# Designing a minibinder against an actinomycete VLRF1 domain protein

The target was an Actinobacteria/chloroflexi VLRF1 release factor domain-containing protein from Actinomycetes, and the binder was a helical minibinder of 64 residues.

Target sequence: MSERGGSHVTRTVLVPYDRLPGWVERFSARHGEPVVARDGTRVTLTSPDGAEASYADVPPPADFGVLLVRRGGYAVGLVSDGTLAAHKTGTRYVQGQTKAGGWSQQRYARRRANQADALVDACAEVVRRIVPAGSLVFGGGDRPLVSAVIEQSRTPMLAADRWLDVGDPKFVALERATRDARAYEVRLNALA

Starting binder sequence: DDEDEEEERRREFKALRAIQSAKSEEEFERYFKDFKENNPDDEFLPEIEASLKRYAPYKFAYLQ

Predicted starting complex, target first:
Amino acid sequence: MSERGGSHVTRTVLVPYDRLPGWVERFSARHGEPVVARDGTRVTLTSPDGAEASYADVPPPADFGVLLVRRGGYAVGLVSDGTLAAHKTGTRYVQGQTKAGGWSQQRYARRRANQADALVDACAEVVRRIVPAGSLVFGGGDRPLVSAVIEQSRTPMLAADRWLDVGDPKFVALERATRDARAYEVRLNALA
Amino acid sequence: DDEDEEEERRREFKALRAIQSAKSEEEFERYFKDFKENNPDDEFLPEIEASLKRYAPYKFAYLQ
Repeated sequence: MSERGGSHVTRTVLVPYDRLPGWVERFSARHGEPVVARDGTRVTLTSPDGAEASYADVPPPADFGVLLVRRGGYAVGLVSDGTLAAHKTGTRYVQGQTKAGGWSQQRYARRRANQADALVDACAEVVRRIVPAGSLVFGGGDRPLVSAVIEQSRTPMLAADRWLDVGDPKFVALERATRDARAYEVRLNALA
Repeated sequence: DDEDEEEERRREFKALRAIQSAKSEEEFERYFKDFKENNPDDEFLPEIEASLKRYAPYKFAYLQ
């Protein structure tokens, strides 16, 4: 759908929960004092230059799990009352190279597959230990691996729609993922 | 008997995924109602219900 005058959403940014007021101040300084409209929980800012920003004015989630899984490792976190209360990381090294001269591609492929299964099993055990049943969970990394871990954990969980785009699943990634999970999704038109 | 429990757990897991795939509040309420009716003794039902109620406003505010 195409709209005239730049009301078309062209990008979305994540604004940390505690930085939204400052973000709005900078938006106003750049584009002029906006008219604020509310439709249910959705707030729309429309500035004199035509820039538009909108977000859902709902409390960010305060209690949830974070599940980051990639081929090389995982990070599992539990956020309670807005802060990371428990976490565990794990690493699986994939031997990408054969030792000098020796290994067939079939053996290499089988080894990589076996390491992935072990990774999923290890991560699922952590999920069972850390993430309460019924929890909201934000996923990140490799979608098939995250899905496999959730299924293997046999813990009923609610998968959040927002996918967390983070790097290597280490503790730093969990801290960023926690902030991103709680961030406002601000939708912007072309003029913003 | 173990096969029956495995099948029931698999069915419950699929039903939970259906709830999470809802594209409107009407569809969400329908799927959740069906889930409760089909799983009245689920020991985690209170936790699932609480999480769904807290998450639904967030979910549908961003689907618009």

The site consisted mostly of target loops, including the stretches from Val58 to Asp63, Pro132 to Ser135 and Arg154 to Ala159. Ile150 and Glu151 bordered it from a helix, and Ala56 and Leu136 from strands. The starting binder faced this surface with its helices 1 and 3.

Every statement about binding here comes from a computed assessment of a predicted structure, and nothing was measured. A script made each design by editing the running best, initially the starting binder, and the two were then compared.

Design 1. Y62K made the binder less likely to bind, by the model. The binder's Tyr62, at the end of helix 3, had rested against the target's Ala56 and Glu185 and hydrogen-bonded to the Glu185 backbone, while its own backbone bonded to the target's Arg187. With lysine, the complex could not be placed reliably. A flexible, charged chain probably could not reproduce the fit of the tyrosine ring and hydroxyl.

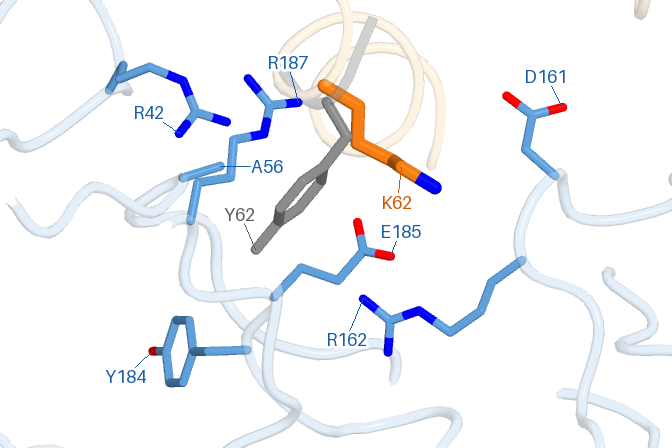
Y62K is shown near the target's Ala56, Glu185 and Arg187, with the old side chain gray, the new one orange and target residues blue. The close-ups each come from a single predicted structure, whose polar contacts are dashed; the text follows the consensus of the predictions, so the two can differ.

Design 2. With Q20R and R54K together, the modelled likelihood of binding was about unchanged. In binder helix 1, Gln20 had hydrogen-bonded to the backbone of the target's Met157 and Ala159, whereas arginine only leaned on Ala159. In helix 3, Lys54 grazed the target's Asp63, as the arginine had. New packing by the binder's Tyr55 on target Leu158, and Tyr58 on target Pro60, may have offset the lost bonds. Neither edit was kept.

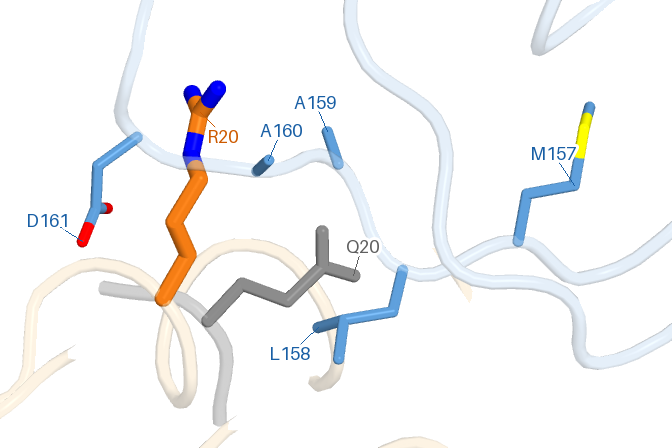
Q20R is shown beside the target's Met157, Leu158 and Ala159.

Design 3. The model judged Y55E less likely to bind. The binder's Tyr55, in helix 3, had lain against the target's Leu136 and Ala160 and hydrogen-bonded to the backbone of Asp161. The glutamate version had no dependable docked position. Removing a ring from nonpolar neighbours and introducing a negative charge near an aspartate could both have contributed.

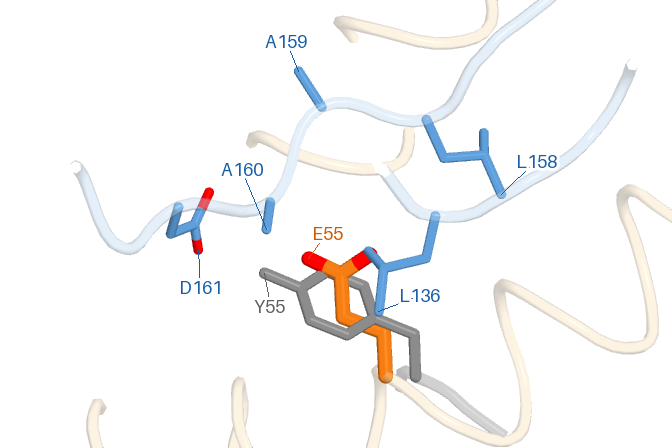
Y55E is shown with the target's Leu136, Ala160 and Asp161.

Design 4. R54F left the binder about as likely to bind, by the model, and was not carried forward. The binder's Arg54 had only brushed the target's Asp63, and phenylalanine found no consistent partner. There was apparently little to lose here and no nonpolar surface within easy reach of the ring.

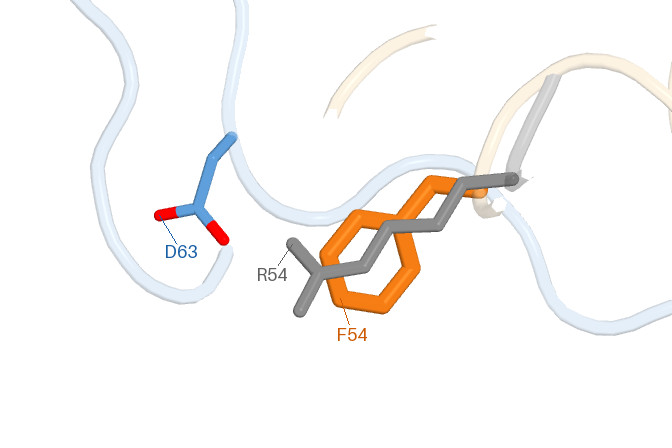
R54F is shown near the target's Asp63.

Design 5. E6D made no appreciable difference to the predicted chance of binding. In binder helix 1, Glu6 had been in faint contact with the target's Arg154, and the shorter aspartate formed a salt bridge with it. Exposed charge pairs often gain little because water already solvates both partners well, which may have been the case here. Glu6 stayed.

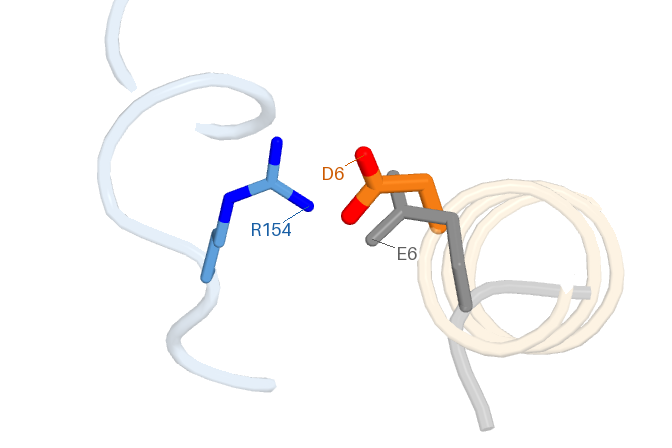
E6D is shown next to the target's Arg154.

Design 6. Combining R9K and Y58R gave a binder that was far less likely to bind, by the model. The binder's Arg9, in helix 1, had hardly reached the target's Arg154. Its Tyr58, in helix 3, had packed against the target's Val58 and Pro61 and hydrogen-bonded to Arg162. No trustworthy complex emerged. Losing the ring was the likelier cause, since R9K was conservative and peripheral, but the edits were not tested separately.

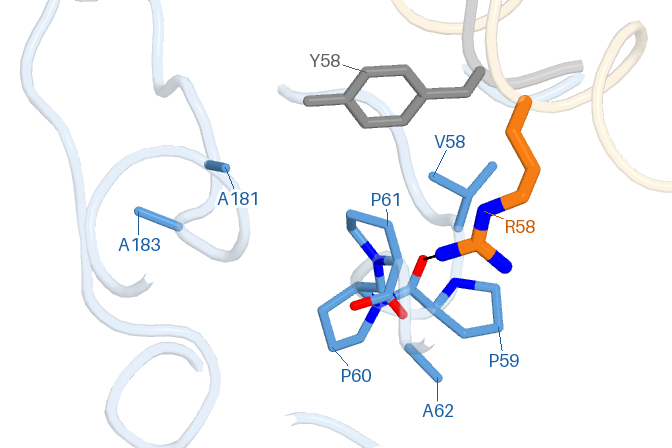
Y58R is shown among the target's Val58, Pro59, Pro60 and Pro61.

Design 7. Y62W with Q64V was predicted to be less likely to bind. The binder's Trp62 kept the backbone bond to target Arg187, but lay against Arg162 instead of Ala56 and Glu185, and lost the bond to the Glu185 backbone. At the binder's tip, Val64 only skimmed Arg187, to which the Gln64 backbone had bonded. The binder's Tyr58 also lost its bond to Arg162. As in design 1, the particular shape of Tyr62 may have mattered, although Q64V could have shared the blame.

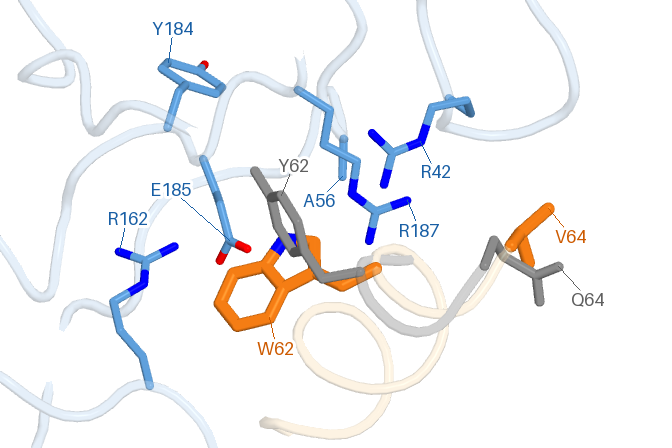
Y62W and Q64V are shown with the target's Ala56, Arg162, Glu185 and Arg187.

Design 8. R9D and Y58A together made binding far less likely in the model. Aspartate at binder position 9 could in principle have paired with the target's Arg154, while alanine removed the ring that had covered the target's Val58 and Pro61. The prediction settled on no reliable arrangement. Designs 6 and 8 put opposite charges at position 9 with similar results, which pointed toward their shared loss of Tyr58.

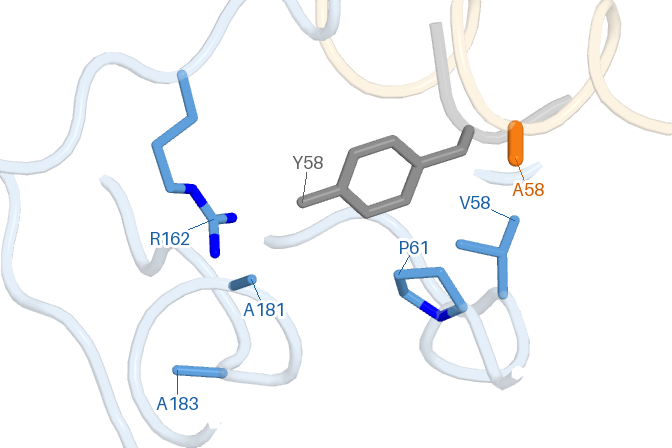
Y58A is shown with the target's Val58, Pro61 and Arg162.

Design 9. R9F with S51N was more likely to bind, by the model, and became the running best. The binder's Phe9 packed against the target's Arg154, which Arg9 had scarcely met. In helix 3, Asn51 preserved the serine's hydrogen bond to the backbone of target Gly134. The binder's Tyr58 added contact with target Pro60 and a bond to the Ala183 backbone. An aromatic ring can lie along an arginine without like-charge repulsion, a plausible benefit, but neither edit could be credited alone.

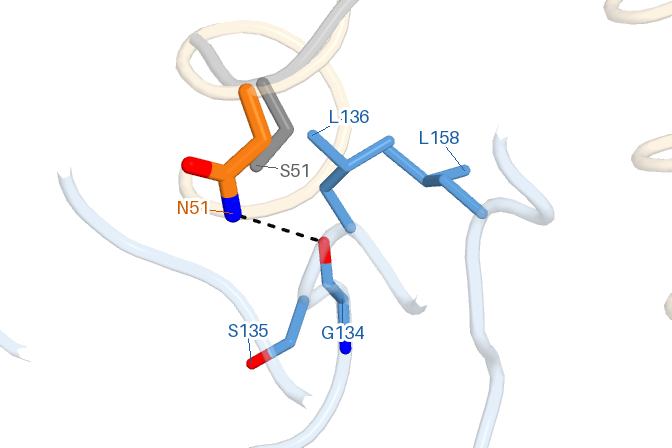
S51N is shown beside the target's Gly134, Ser135 and Leu136.

Design 10. After A61V, the model rated the binder less likely to bind. In the running best, Ala61 near the end of helix 3 sat against the target's Val58. Valine met Ala56 instead, and the whole binder shifted. Its Ile48 and Asn51 gained contacts around target Ala133, but Phe13 left target Ile150, Phe44 left Pro156, and Tyr58 lost its bond to Ala183. The branched side chain was probably too bulky for the original seating.

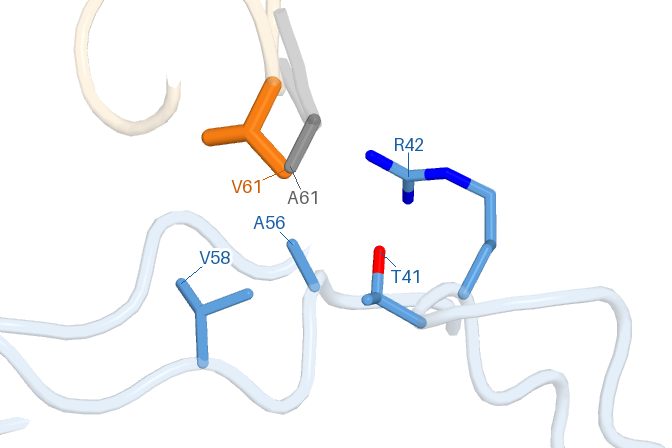
A61V is shown with the target's Thr41, Ala56 and Val58.

Design 11. E6Y plus Y58D came out less likely to bind, by the model. The binder's Tyr6 packed on target Arg154, replacing a salt bridge that Glu6 made in the running best. Its Asp58 hydrogen-bonded to target Thr41 but gave up the tyrosine's packing on Val58, Pro60 and Pro61 and its hydrogen bonds. The binder's Phe9 gained contact with Pro156, while Phe13, Lys59 and Ala61 lost contacts. This again suggested a need for the ring at position 58, though E6Y may have contributed.

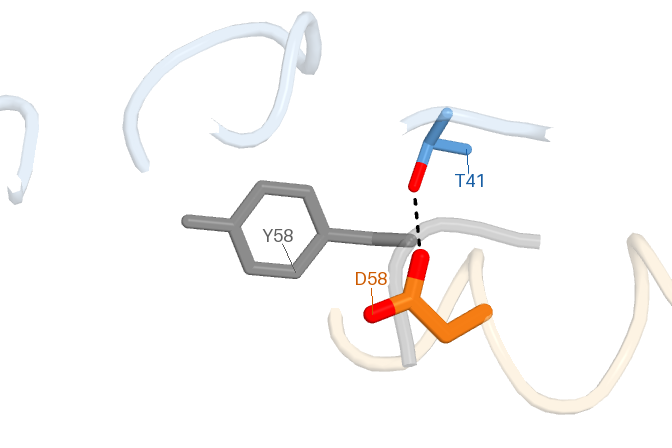
Y58D is shown near the target's Thr41, with the old binder laid onto the new pose.

Design 12. I48Q alone made the binder far less likely to bind, by the model. The binder's Ile48, in helix 3, had packed against the target's Pro156, and with glutamine the docking became uncertain. A polar amide was probably a poor substitute on this nonpolar patch. A short list of contacts evidently did not make a residue dispensable.

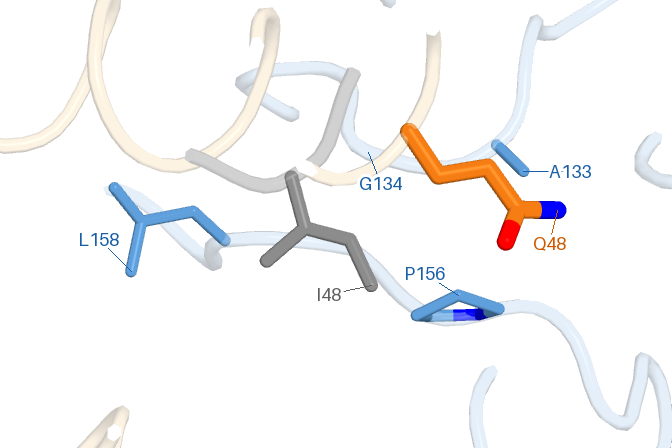
I48Q is shown with the target's Ala133, Pro156 and Leu158.

Design 13. The pair L16F and F44L left the binder less likely to bind in the prediction. In binder helix 1, Leu16 had touched both Pro156 and Leu158 of the target, but phenylalanine kept only Pro156. In helix 3, Phe44 had spanned target Ala133 and Pro156, but leucine kept only Ala133. The binder's Phe13 and Tyr58 lost contacts too. Both edits preserved hydrophobicity, so shape seemed to matter, at one position or both.

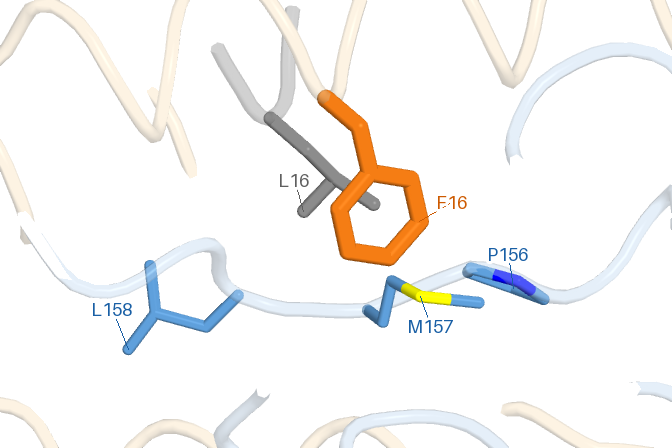
L16F is shown against the target's Pro156, Met157 and Leu158.

Design 14. With Y55R and K59Y, the model found the binder far less likely to bind. The binder's Tyr55 had packed on target Leu136 and Ala160 and hydrogen-bonded to Asp161, while Lys59, a helical turn away, had formed a salt bridge with that aspartate. The edited binder could not be positioned with confidence. Together with design 3, this suggested that neither charge could replace the ring at position 55, although K59Y may have added to the loss.

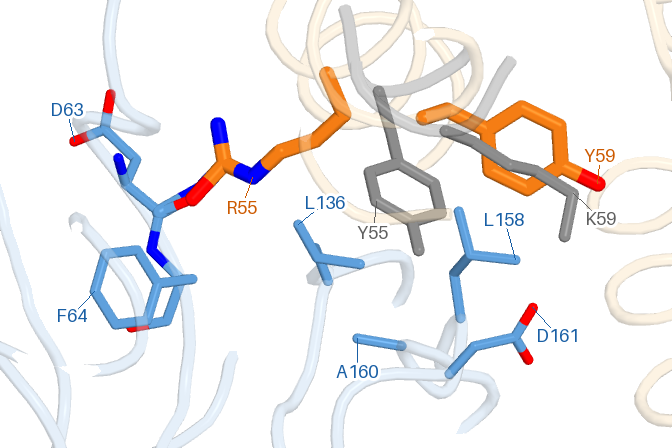
Y55R and K59Y are shown with the target's Leu136, Ala160 and Asp161.

Design 15. F13Q was far more likely to bind, by the model, and became the running best. In binder helix 1, Phe13 had packed on the target's Ile150 and Glu151. Glutamine instead hydrogen-bonded to the backbone of target Met157. The binder's Phe9 now reached Ile150 and Pro156, and Glu12 also met Pro156. The gain came despite Tyr58 losing its bonds to target Arg162 and Ala183, and Lys59 its salt bridge to Asp161. The slimmer amide probably satisfied an exposed backbone group while making room for Phe9.

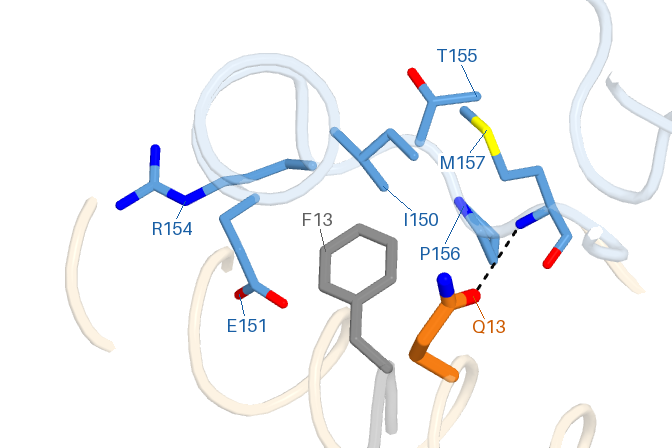
F13Q is shown with the target's Ile150, Glu151, Pro156 and Met157.

Design 16. D2E with R54K made binding more likely, by the model, and both edits were kept. Near the binder's N-terminus, Asp2 had grazed the target's Arg154, and glutamate made no lasting contact. The binder's Lys54 retained the arginine's packing on target Asp63 and added a salt bridge, while Glu47 gained contact with target Pro132. That bridge was a plausible contributor, though R54K was not isolated. It had not formed in design 2, so the surrounding sequence apparently mattered.

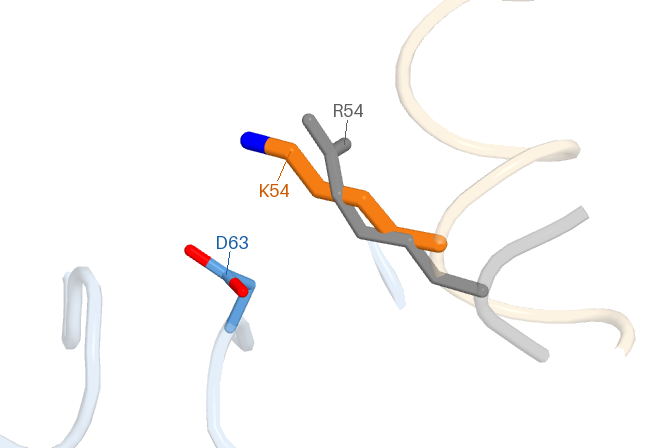
R54K is shown beside the target's Asp63.

Design 16 was the overall best, carrying D2E, R9F, F13Q, S51N and R54K. Its interface was predicted with confidence, and by the model it was far more likely to bind than the starting binder.

Final binder sequence: DEEDEEEEFRREQKALRAIQSAKSEEEFERYFKDFKENNPDDEFLPEIEANLKKYAPYKFAYLQ

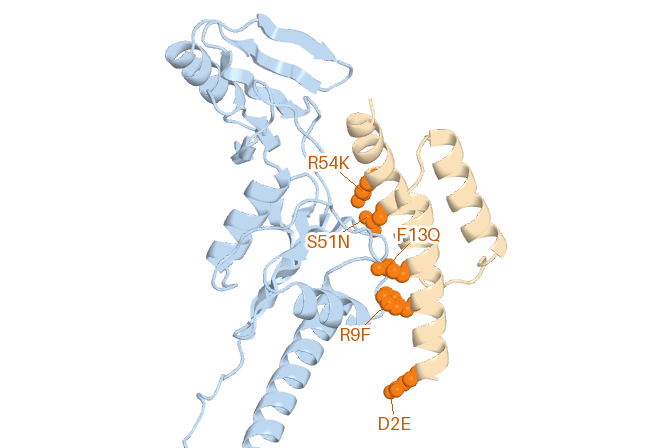
The whole final complex is shown with the target pale blue, the binder pale orange and the side chains that differ from the start as orange spheres.

Against this target, the predictions favored a well-fitted nonpolar core on Ala133, Pro156 and Leu158, supplied by the binder's Leu16, Phe44, Ile48 and Leu52. Along helix 3 they favored tyrosines, which ended up with Tyr55 on the target's Leu136 and Leu158, Tyr58 on Pro61 and Leu136, and Tyr62 on Ala56 and Val58. Their rings seemed more important than their hydrogen bonds, which were absent from the final interface. Binder position 61 did better with a small alanine than with valine.

In helix 1, the predictions favored glutamine at position 13, bonding to the target's Met157 backbone, alongside an aromatic at position 9 covering Ile150, Arg154 and Pro156. The binder's Gln20 and Asn51 also bonded to target backbone, and Lys54 paired with target Asp63, though their individual value was not established. The changes to avoid, by these predictions, were charges in place of the tyrosines, a polar residue at position 48, extra bulk at 61, and exchanging the leucine and phenylalanine at 16 and 44.